# Exploring a minibinder against RsfS

The target is the bacterial ribosomal silencing factor RsfS.

Target sequence: MQTLTKLTSSKALMEFIEHFLDSKKAKDIVSINLEGKSAMADYLVIATGTSQRQVASMAELLREELKKKGIRNIHIEGLPQGDWVLVDAGDVIIHLFRHEIRSYYNLEKMWGMEHLEKNPKATRF

Starting minibinder: MSLEEALDLLVNEGAEMDDEEFGDIAYGVVDSLFEERGYSDEEIIKAMTAKLFLVKKWREAAKNGELTAEAMIEDFDKMVKKALQ

Co-folded model of the target and the binder:
């Protein structure tokens, strides 16, 4: 059943999502660990696309791949516009932005992370 | 389905729903409340994360037998206003 192997942890899910987005040429991919800081998810993954079409396509394709991994309750907000898309994969929440939109929104405040943990590889959008 | 019918359905039958069914109805409730309150498209986009938080909170309350229509409306008003500050 290796083709049906579910992701065994929220970190494994987050890493799968990072690799998937990278394979689709998303830019500035950042993951933030929320364990112990938010009850809503264990990780945020934030990435940018170069166009609304790329952002929308990545979100839809990600949903399909996550369903193959056994994650069935996936909610998406921000389609079909594709300026800012939120994908709820349960333990991991994904934010996809068109590049010029990222800095307009204060995700730290929205997630109660005004005390955002410093991540040397993290890129603020 | 009217907003009041959807609220009643979630309150009375939500504990028995699977996550997909609950989510479909609950996001519909959120969208109806945005419309009823007259929020602009820009405000709704800005509150996108609050939609998620509301539905997750309501799902847990329904599973615990604690969901009420009054609490749902209060949650919406509080969380959306906070998201727009």
């Amino acid at each position: 059943m290796q083709t049906l192997t579910k992701l065994t942890s929220s970190k494994a899910l987050m890493e799968f999502i990072e690799h998937f987005l990278d394979s689709k040429k998303a830019k500035d991919i950042v993951s933030i660990n929320l364990e112990g800081k938010s009850a809503m998810a264990d990780y945020l993954v934030i990435a940018t696309g170069t166009s609304q079409r790329q952002v929308a396509s990545m979100a839809e394709l990600l949903r399909e791949e996550l369903k193959k991994k056994g994650i069935r309750n996936i909610h998406i907000e921000g389609l079909p516009q594709g300026d800012w898309v939120l994908v709820d994969a349960g333990d991991v929440i994904i934010h996809l932005f068109r590049h010029e939109i990222r800095s307009y929104y204060n995700l730290e405040k929205m997630w109660g992370m005004e005390h955002l943990e410093k991540n040397p590889k993290a890129t603020r959008f | 389905m009217s907003l009041e019918e959807a609220l009643d359905l979630l309150v009375n039958e939500g504990a028995e729903m699977d996550d997909e069914e609950f989510g479909d109805i609950a996001y519909g409730v959120v969208d109806s409340l945005f419309e009823e309150r007259g929020y602009s498209d820009e405000e709704i986009i800005k509150a996108m994360t609050a939609k998620l938080f509301l539905v997750k909170k309501w799902r847990e309350a329904a599973k615990n037998g604690e969901l009420t229509a009054e609490a749902m409306i209060e949650d919406f008003d509080k969380m959306v206003k906070k998201a727009l500050q």

Every structure and binding effect described here is a computed prediction, and none has been measured.

## Round 1: Ile45Ala

Ile45, in the binder's third helix, only grazes the target's Trp84 and Tyr105. Trimming it to alanine is predicted to be helpful, and the variant becomes the incumbent. Ala45 keeps just a faint contact with Trp84. The contacts do not explain the gain, though alanine generally suits a helix better than isoleucine does.

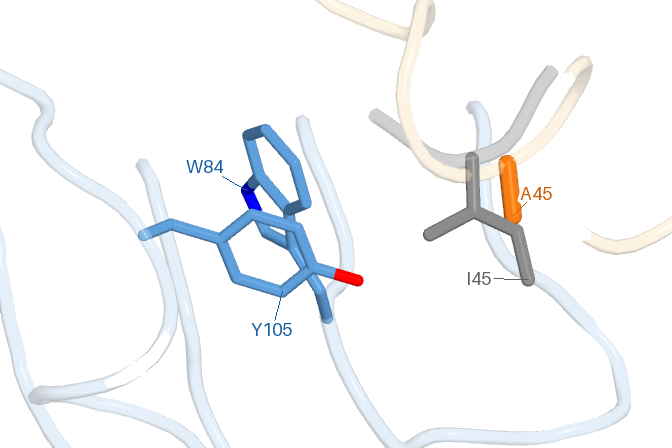
Ile45Ala beside Trp84 and Tyr105, with the old side chain in gray, the new one in orange and target residues in blue. Only one of the repeated predictions is pictured each time, with dashes for its possible hydrogen bonds; the text goes by what most predictions agree on, which may be fewer bonds.

## Round 2: Met48Tyr

Also in helix 3, the binder's Met48 lies against Glu77, Trp84 and Leu86 on the target's strands. With tyrosine here the design ranks worse, so methionine stays. The variant has no reliably predicted binding pose. A broad, rigid ring may fit poorly where a flexible chain can follow the surface.

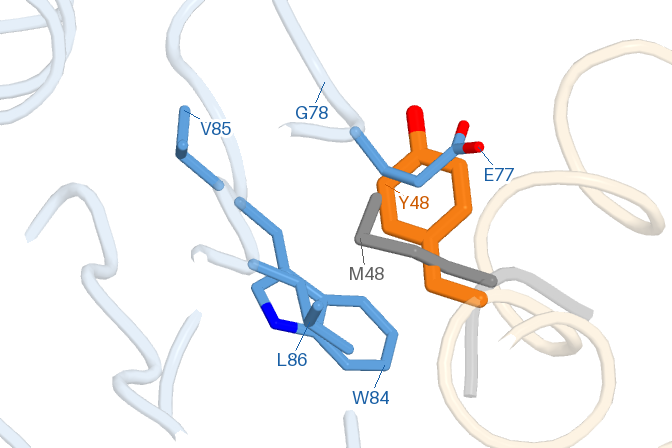
Met48Tyr with the target's Glu77, Gly78, Trp84, Val85 and Leu86.

## Round 3: Tyr27Lys

Tyr27 extends from the binder's second helix to rest on the target's His75. Substituting lysine is predicted to weaken binding greatly, and the incumbent stands. The modelled placement becomes uncertain, perhaps because a slender, charged chain cannot replace the flat face that tyrosine offers the histidine.

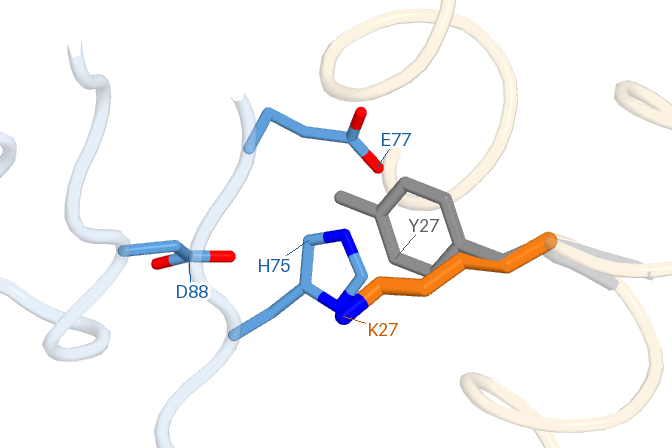
Tyr27Lys, overlaid on the earlier design's pose, near the target's His75, Glu77 and Asp88.

## Round 4: Thr49Leu

Thr49, in binder helix 3, touches the target's helical residues Met110 and Trp111. Predicted affinity increases with leucine, making this the new incumbent. Leu49 keeps both partners and also reaches Trp84, Leu86 and His95 on the strands. It probably fills a largely hydrophobic hollow that the shorter, polar threonine leaves partly empty.

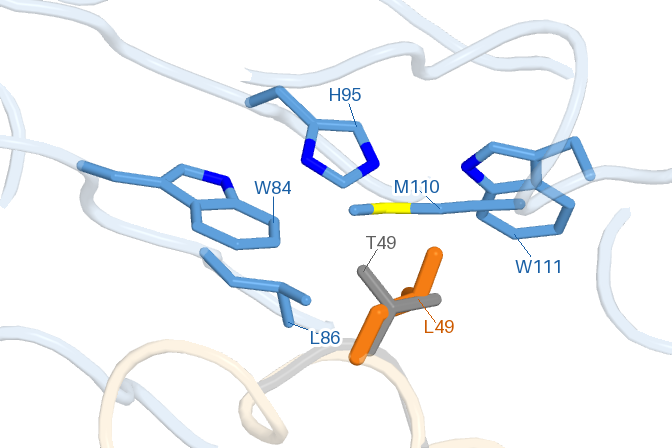
Thr49Leu among the target's Trp84, Leu86, His95, Met110 and Trp111.

## Round 5: Phe53Lys

One helical turn along, the binder's Phe53 nestles against the target's Met40 and Trp111. The lysine variant is a far poorer predicted binder and is dropped. Lys53 still touches Met40 and hydrogen-bonds to the backbone of Met110, while the binder's Leu52 picks up Met40. However, position 53 loses Trp111, and the new contacts apparently cannot repay trading an aromatic ring for a charge on this greasy patch.

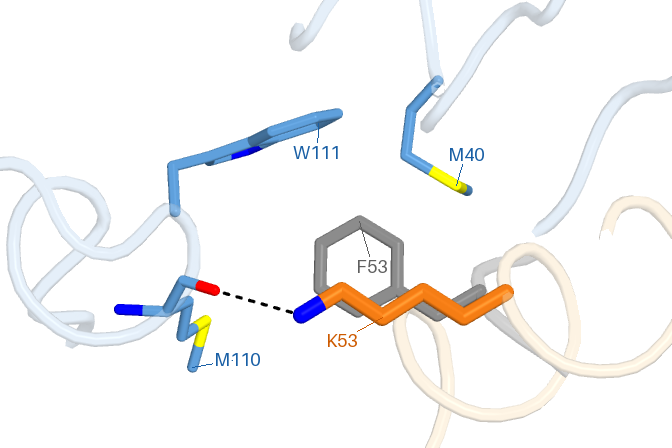
Phe53Lys with the target's Met40, Met110 and Trp111.

## Round 6: Glu20Leu and Leu49His

Glu20, in binder helix 2, brushes the target's Arg72 and Asn73, while Leu49 contacts Trp84, Leu86, His95, Met110 and Trp111. Together the changes rank far worse, and neither is kept.

Leu20 meets the target's Ala89, and the binder's Tyr27 gains a hydrogen bond to Asp88. His49 retains Trp84 and Met110 but gives up Leu86, His95 and Trp111. A polar ring in that hollow is a plausible cause, but the two changes cannot be judged separately.

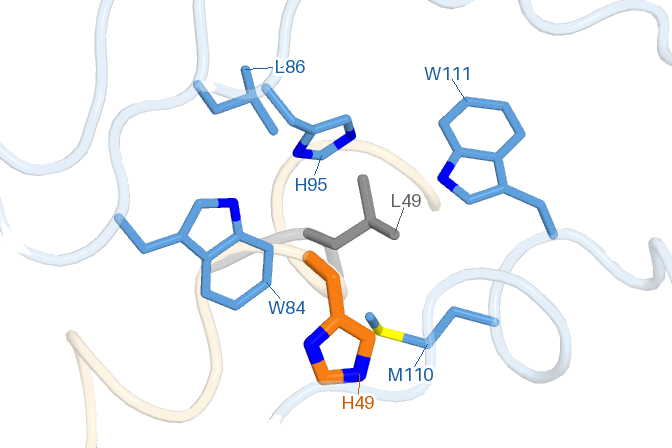
Leu49His with the target's Trp84, Leu86, His95, Met110 and Trp111.

## Round 7: Leu49Met

Methionine now replaces the binder's Leu49 in the hollow between the target's strands and Trp111. The change is predicted to be harmful, so leucine remains. Met49 preserves every partner except Leu86. Both side chains are hydrophobic, which suggests that leucine's branched shape matters too.

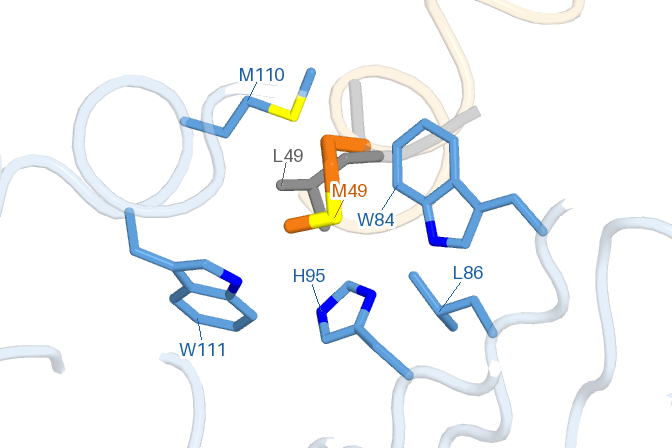
Leu49Met surrounded by the target's Trp84, Leu86, His95, Met110 and Trp111.

## Round 8: Tyr27Asp

The binder's Tyr27, which leans on the target's His75, becomes a short acidic residue. Predicted affinity decreases sharply, leaving the incumbent in place. No dependable pose emerges. With both lysine and aspartate faring badly, losing the ring is a likelier explanation than the sign of the charge.

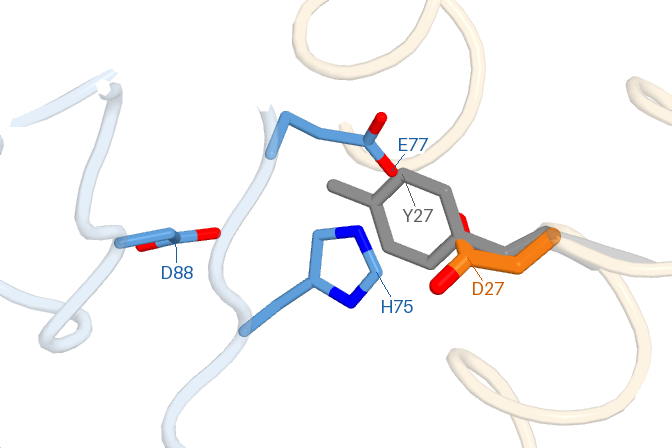
Tyr27Asp, superimposed on the earlier design's pose, with the target's His75, Glu77 and Asp88.

## Round 9: Lys56Arg

Lys56, in binder helix 3, lies along the target's Met40 and forms a salt bridge with Asp88. Arginine is predicted to be harmless but no improvement, and lysine is retained.

Arg56 keeps both interactions and adds hydrogen bonds to the backbones of Met40 and Gly90, while the binder's Glu20 settles against Asn73. Either long, positive side chain seems adequate. Extra hydrogen bonds need not help, since they often just replace bonds to water.

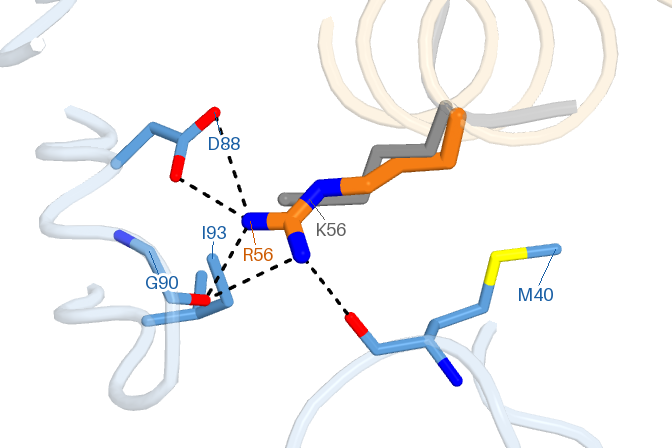
Lys56Arg near the target's Met40, Asp88, Gly90 and Ile93.

## Round 10: Met48Arg

The binder's Met48, still resting on the target's Glu77, Trp84 and Leu86, changes to arginine. This is predicted to strengthen binding, and the variant takes over as incumbent.

Arg48 holds all three contacts and adds a hydrogen bond to the backbone of Trp84. Unlike tyrosine, it probably bends along the surface as methionine does, while supplying a polar tip. Its charge may also suit the nearby Glu77, although no salt bridge between them is modelled.

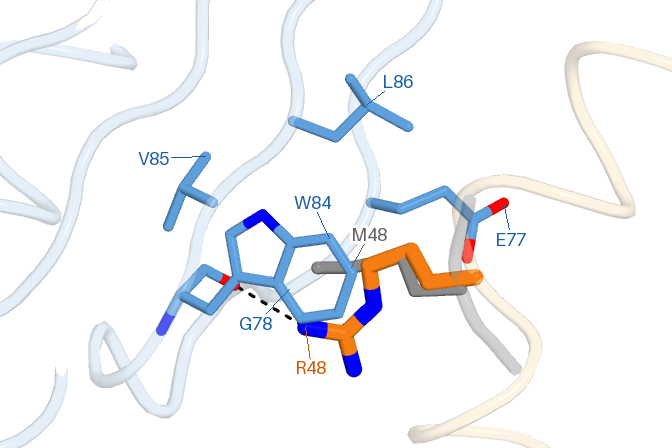
Met48Arg against the target's Glu77, Gly78, Trp84, Val85 and Leu86.

## Round 11: Tyr27Thr and Lys56Tyr

The binder's Tyr27 covers the target's His75, and its Lys56 touches Met40 and pairs with Asp88. Changing both gives a much poorer predicted binder, which is set aside. Its position on the target is unresolved. Removing the ring at 27 could suffice, judging by earlier rounds, but the positive charge at 56 disappears too, and the effects cannot be separated.

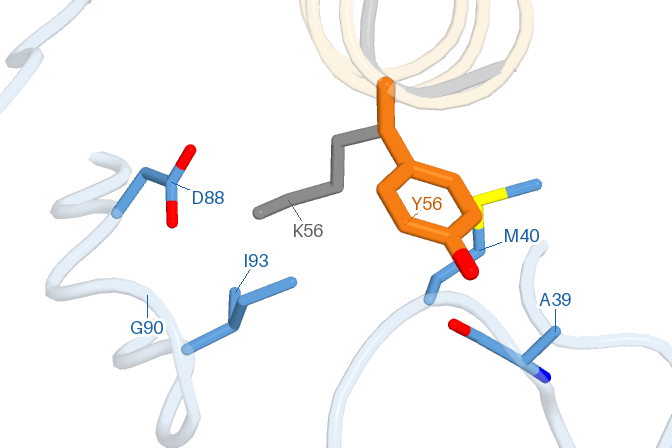
Lys56Tyr, laid onto the earlier design's pose, with the target's Ala39, Met40, Asp88, Gly90 and Ile93.

## Round 12: Phe53Met

The binder's Phe53, seated on the target's Met40 and Trp111, is exchanged for methionine. The result ranks worse, and phenylalanine stays.

Met53 touches the same residues, while the binder's Arg48 gains contact with Gly78 and its Leu49 with Trp84. The penalty is smaller than with lysine, suggesting that hydrophobic character does part of the job and a broad aromatic face does the rest.

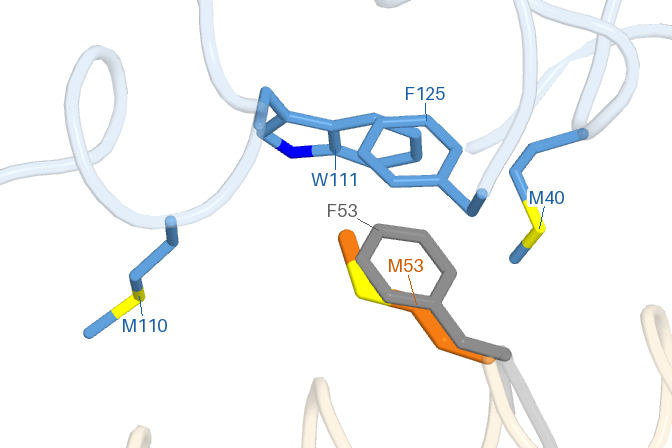
Phe53Met beside the target's Met40, Met110, Trp111 and Phe125.

## Round 13: Leu52Tyr

In the incumbent, Leu52 of helix 3 sits against Leu86, Asp88 and Ile93 on the target's strands. Tyrosine is predicted to be very harmful and is not carried forward. The variant cannot be placed with confidence. The site is probably too snug for a longer, rigid side chain ending in a hydroxyl.

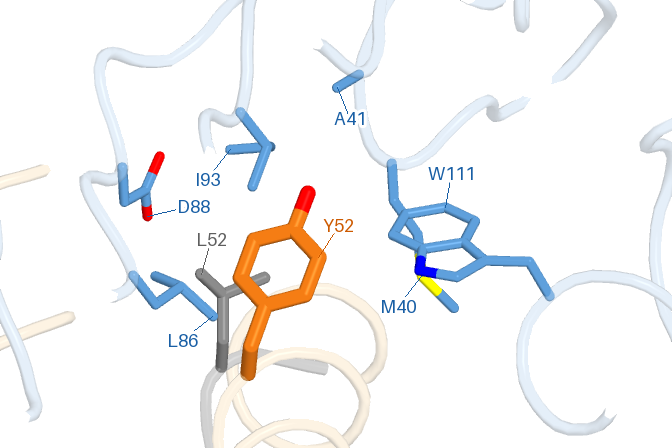
Leu52Tyr among the target's Met40, Ala41, Leu86, Asp88, Ile93 and Trp111.

## Round 14: Lys51Arg

Lys51, in binder helix 3, lies against the target's Glu77 and makes a salt bridge with it. With arginine, predicted affinity decreases steeply, so the incumbent holds.

Arg51 preserves both interactions, though the binder's Asp19 loses touch with the target's Asn73. These contacts do not readily explain so large a drop. A swap tolerated at position 56 need not be tolerated elsewhere.

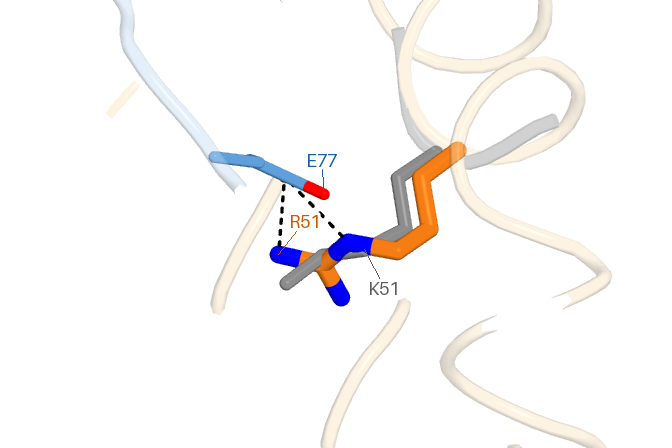
Lys51Arg next to the target's Glu77.

## Round 15: Leu49Lys

The binder's Leu49, which in the current incumbent contacts the target's Leu86, Met110 and Trp111, becomes lysine. The design ranks far worse, and leucine is kept. No trustworthy pose is found. Burying a charge in this hydrophobic hollow is likely to be costly, consistent with leucine leading every alternative tried here.

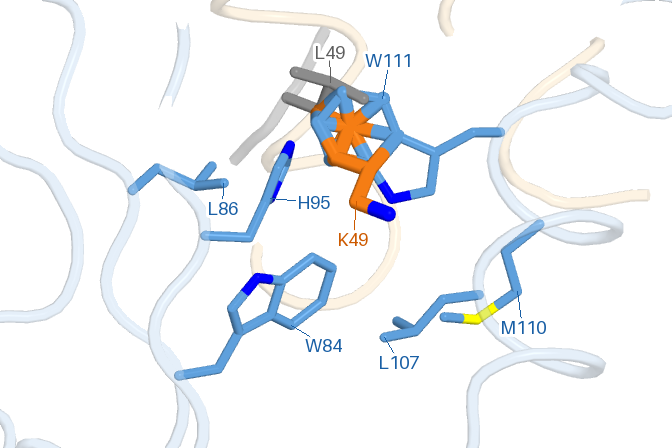
Leu49Lys with the target's Trp84, Leu86, His95, Leu107, Met110 and Trp111.

## Round 16: Gly23Asn and Val30Ala

Gly23 and Val30 both lie in binder helix 2, and neither touches the target consistently. The double change yields a better predicted binder, which becomes the incumbent.

Asn23 forms a hydrogen bond with the target's loop residue Asn73, while Ala30 still makes no lasting contact. The new bond may contribute, as may a steadier helix, but neither change is tested alone.

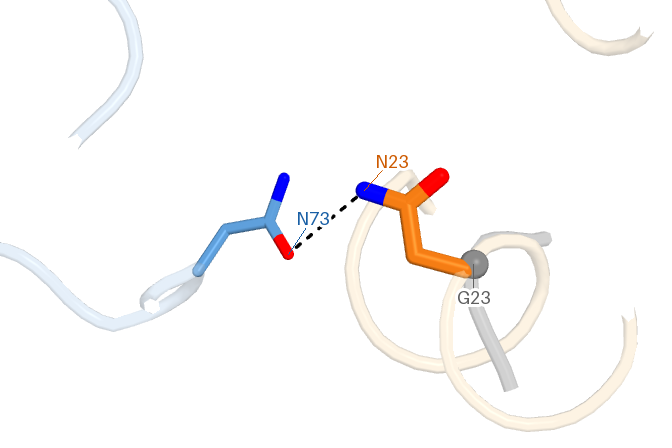
Gly23Asn beside the target's Asn73.

## What RsfS wants from a binder

The best design overall carries Gly23Asn, Val30Ala, Ile45Ala, Met48Arg and Thr49Leu. It ranks far better than the start, and its interface is predicted with confidence.

Final sequence: MSLEEALDLLVNEGAEMDDEEFNDIAYGVADSLFEERGYSDEEIAKARLAKLFLVKKWREAAKNGELTAEAMIEDFDKMVKKALQ

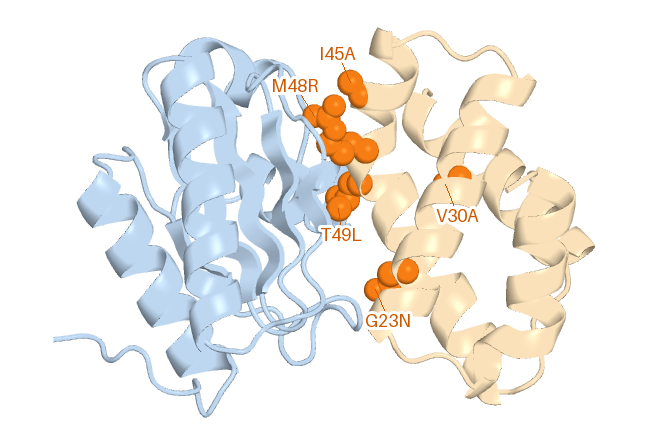
The whole final complex, with the target in pale blue, the binder in pale orange and side chains that differ from the start as orange spheres.

The predictions favor a hydrophobic center on binder helix 3. Leucine at 49 fits against the target's Leu86, Met110 and Trp111, leucine at 52 against Leu86, Asp88 and Ile93, and phenylalanine at 53 against Met40 and Trp111. Shape appears to count, since even methionine falls short at 49 and 53.

Around that center, they favor long, positive side chains: arginine at 48 to reach the target's Trp84 backbone, lysine at 51 for Glu77, and lysine or arginine at 56 for Asp88. Alanine is preferred to isoleucine at 45. Helix 2 does best with tyrosine at 27 on the target's His75, and its Asp19 and Asn23 engage Asn73. The binder's Glu42 also hydrogen-bonds to the target's Tyr104, though Glu42 and Asp19 are never varied.

The changes to avoid, by these predictions, are lysine at 49 or 53, tyrosine at 48 or 52, arginine at 51, and loss of the aromatic ring at 27.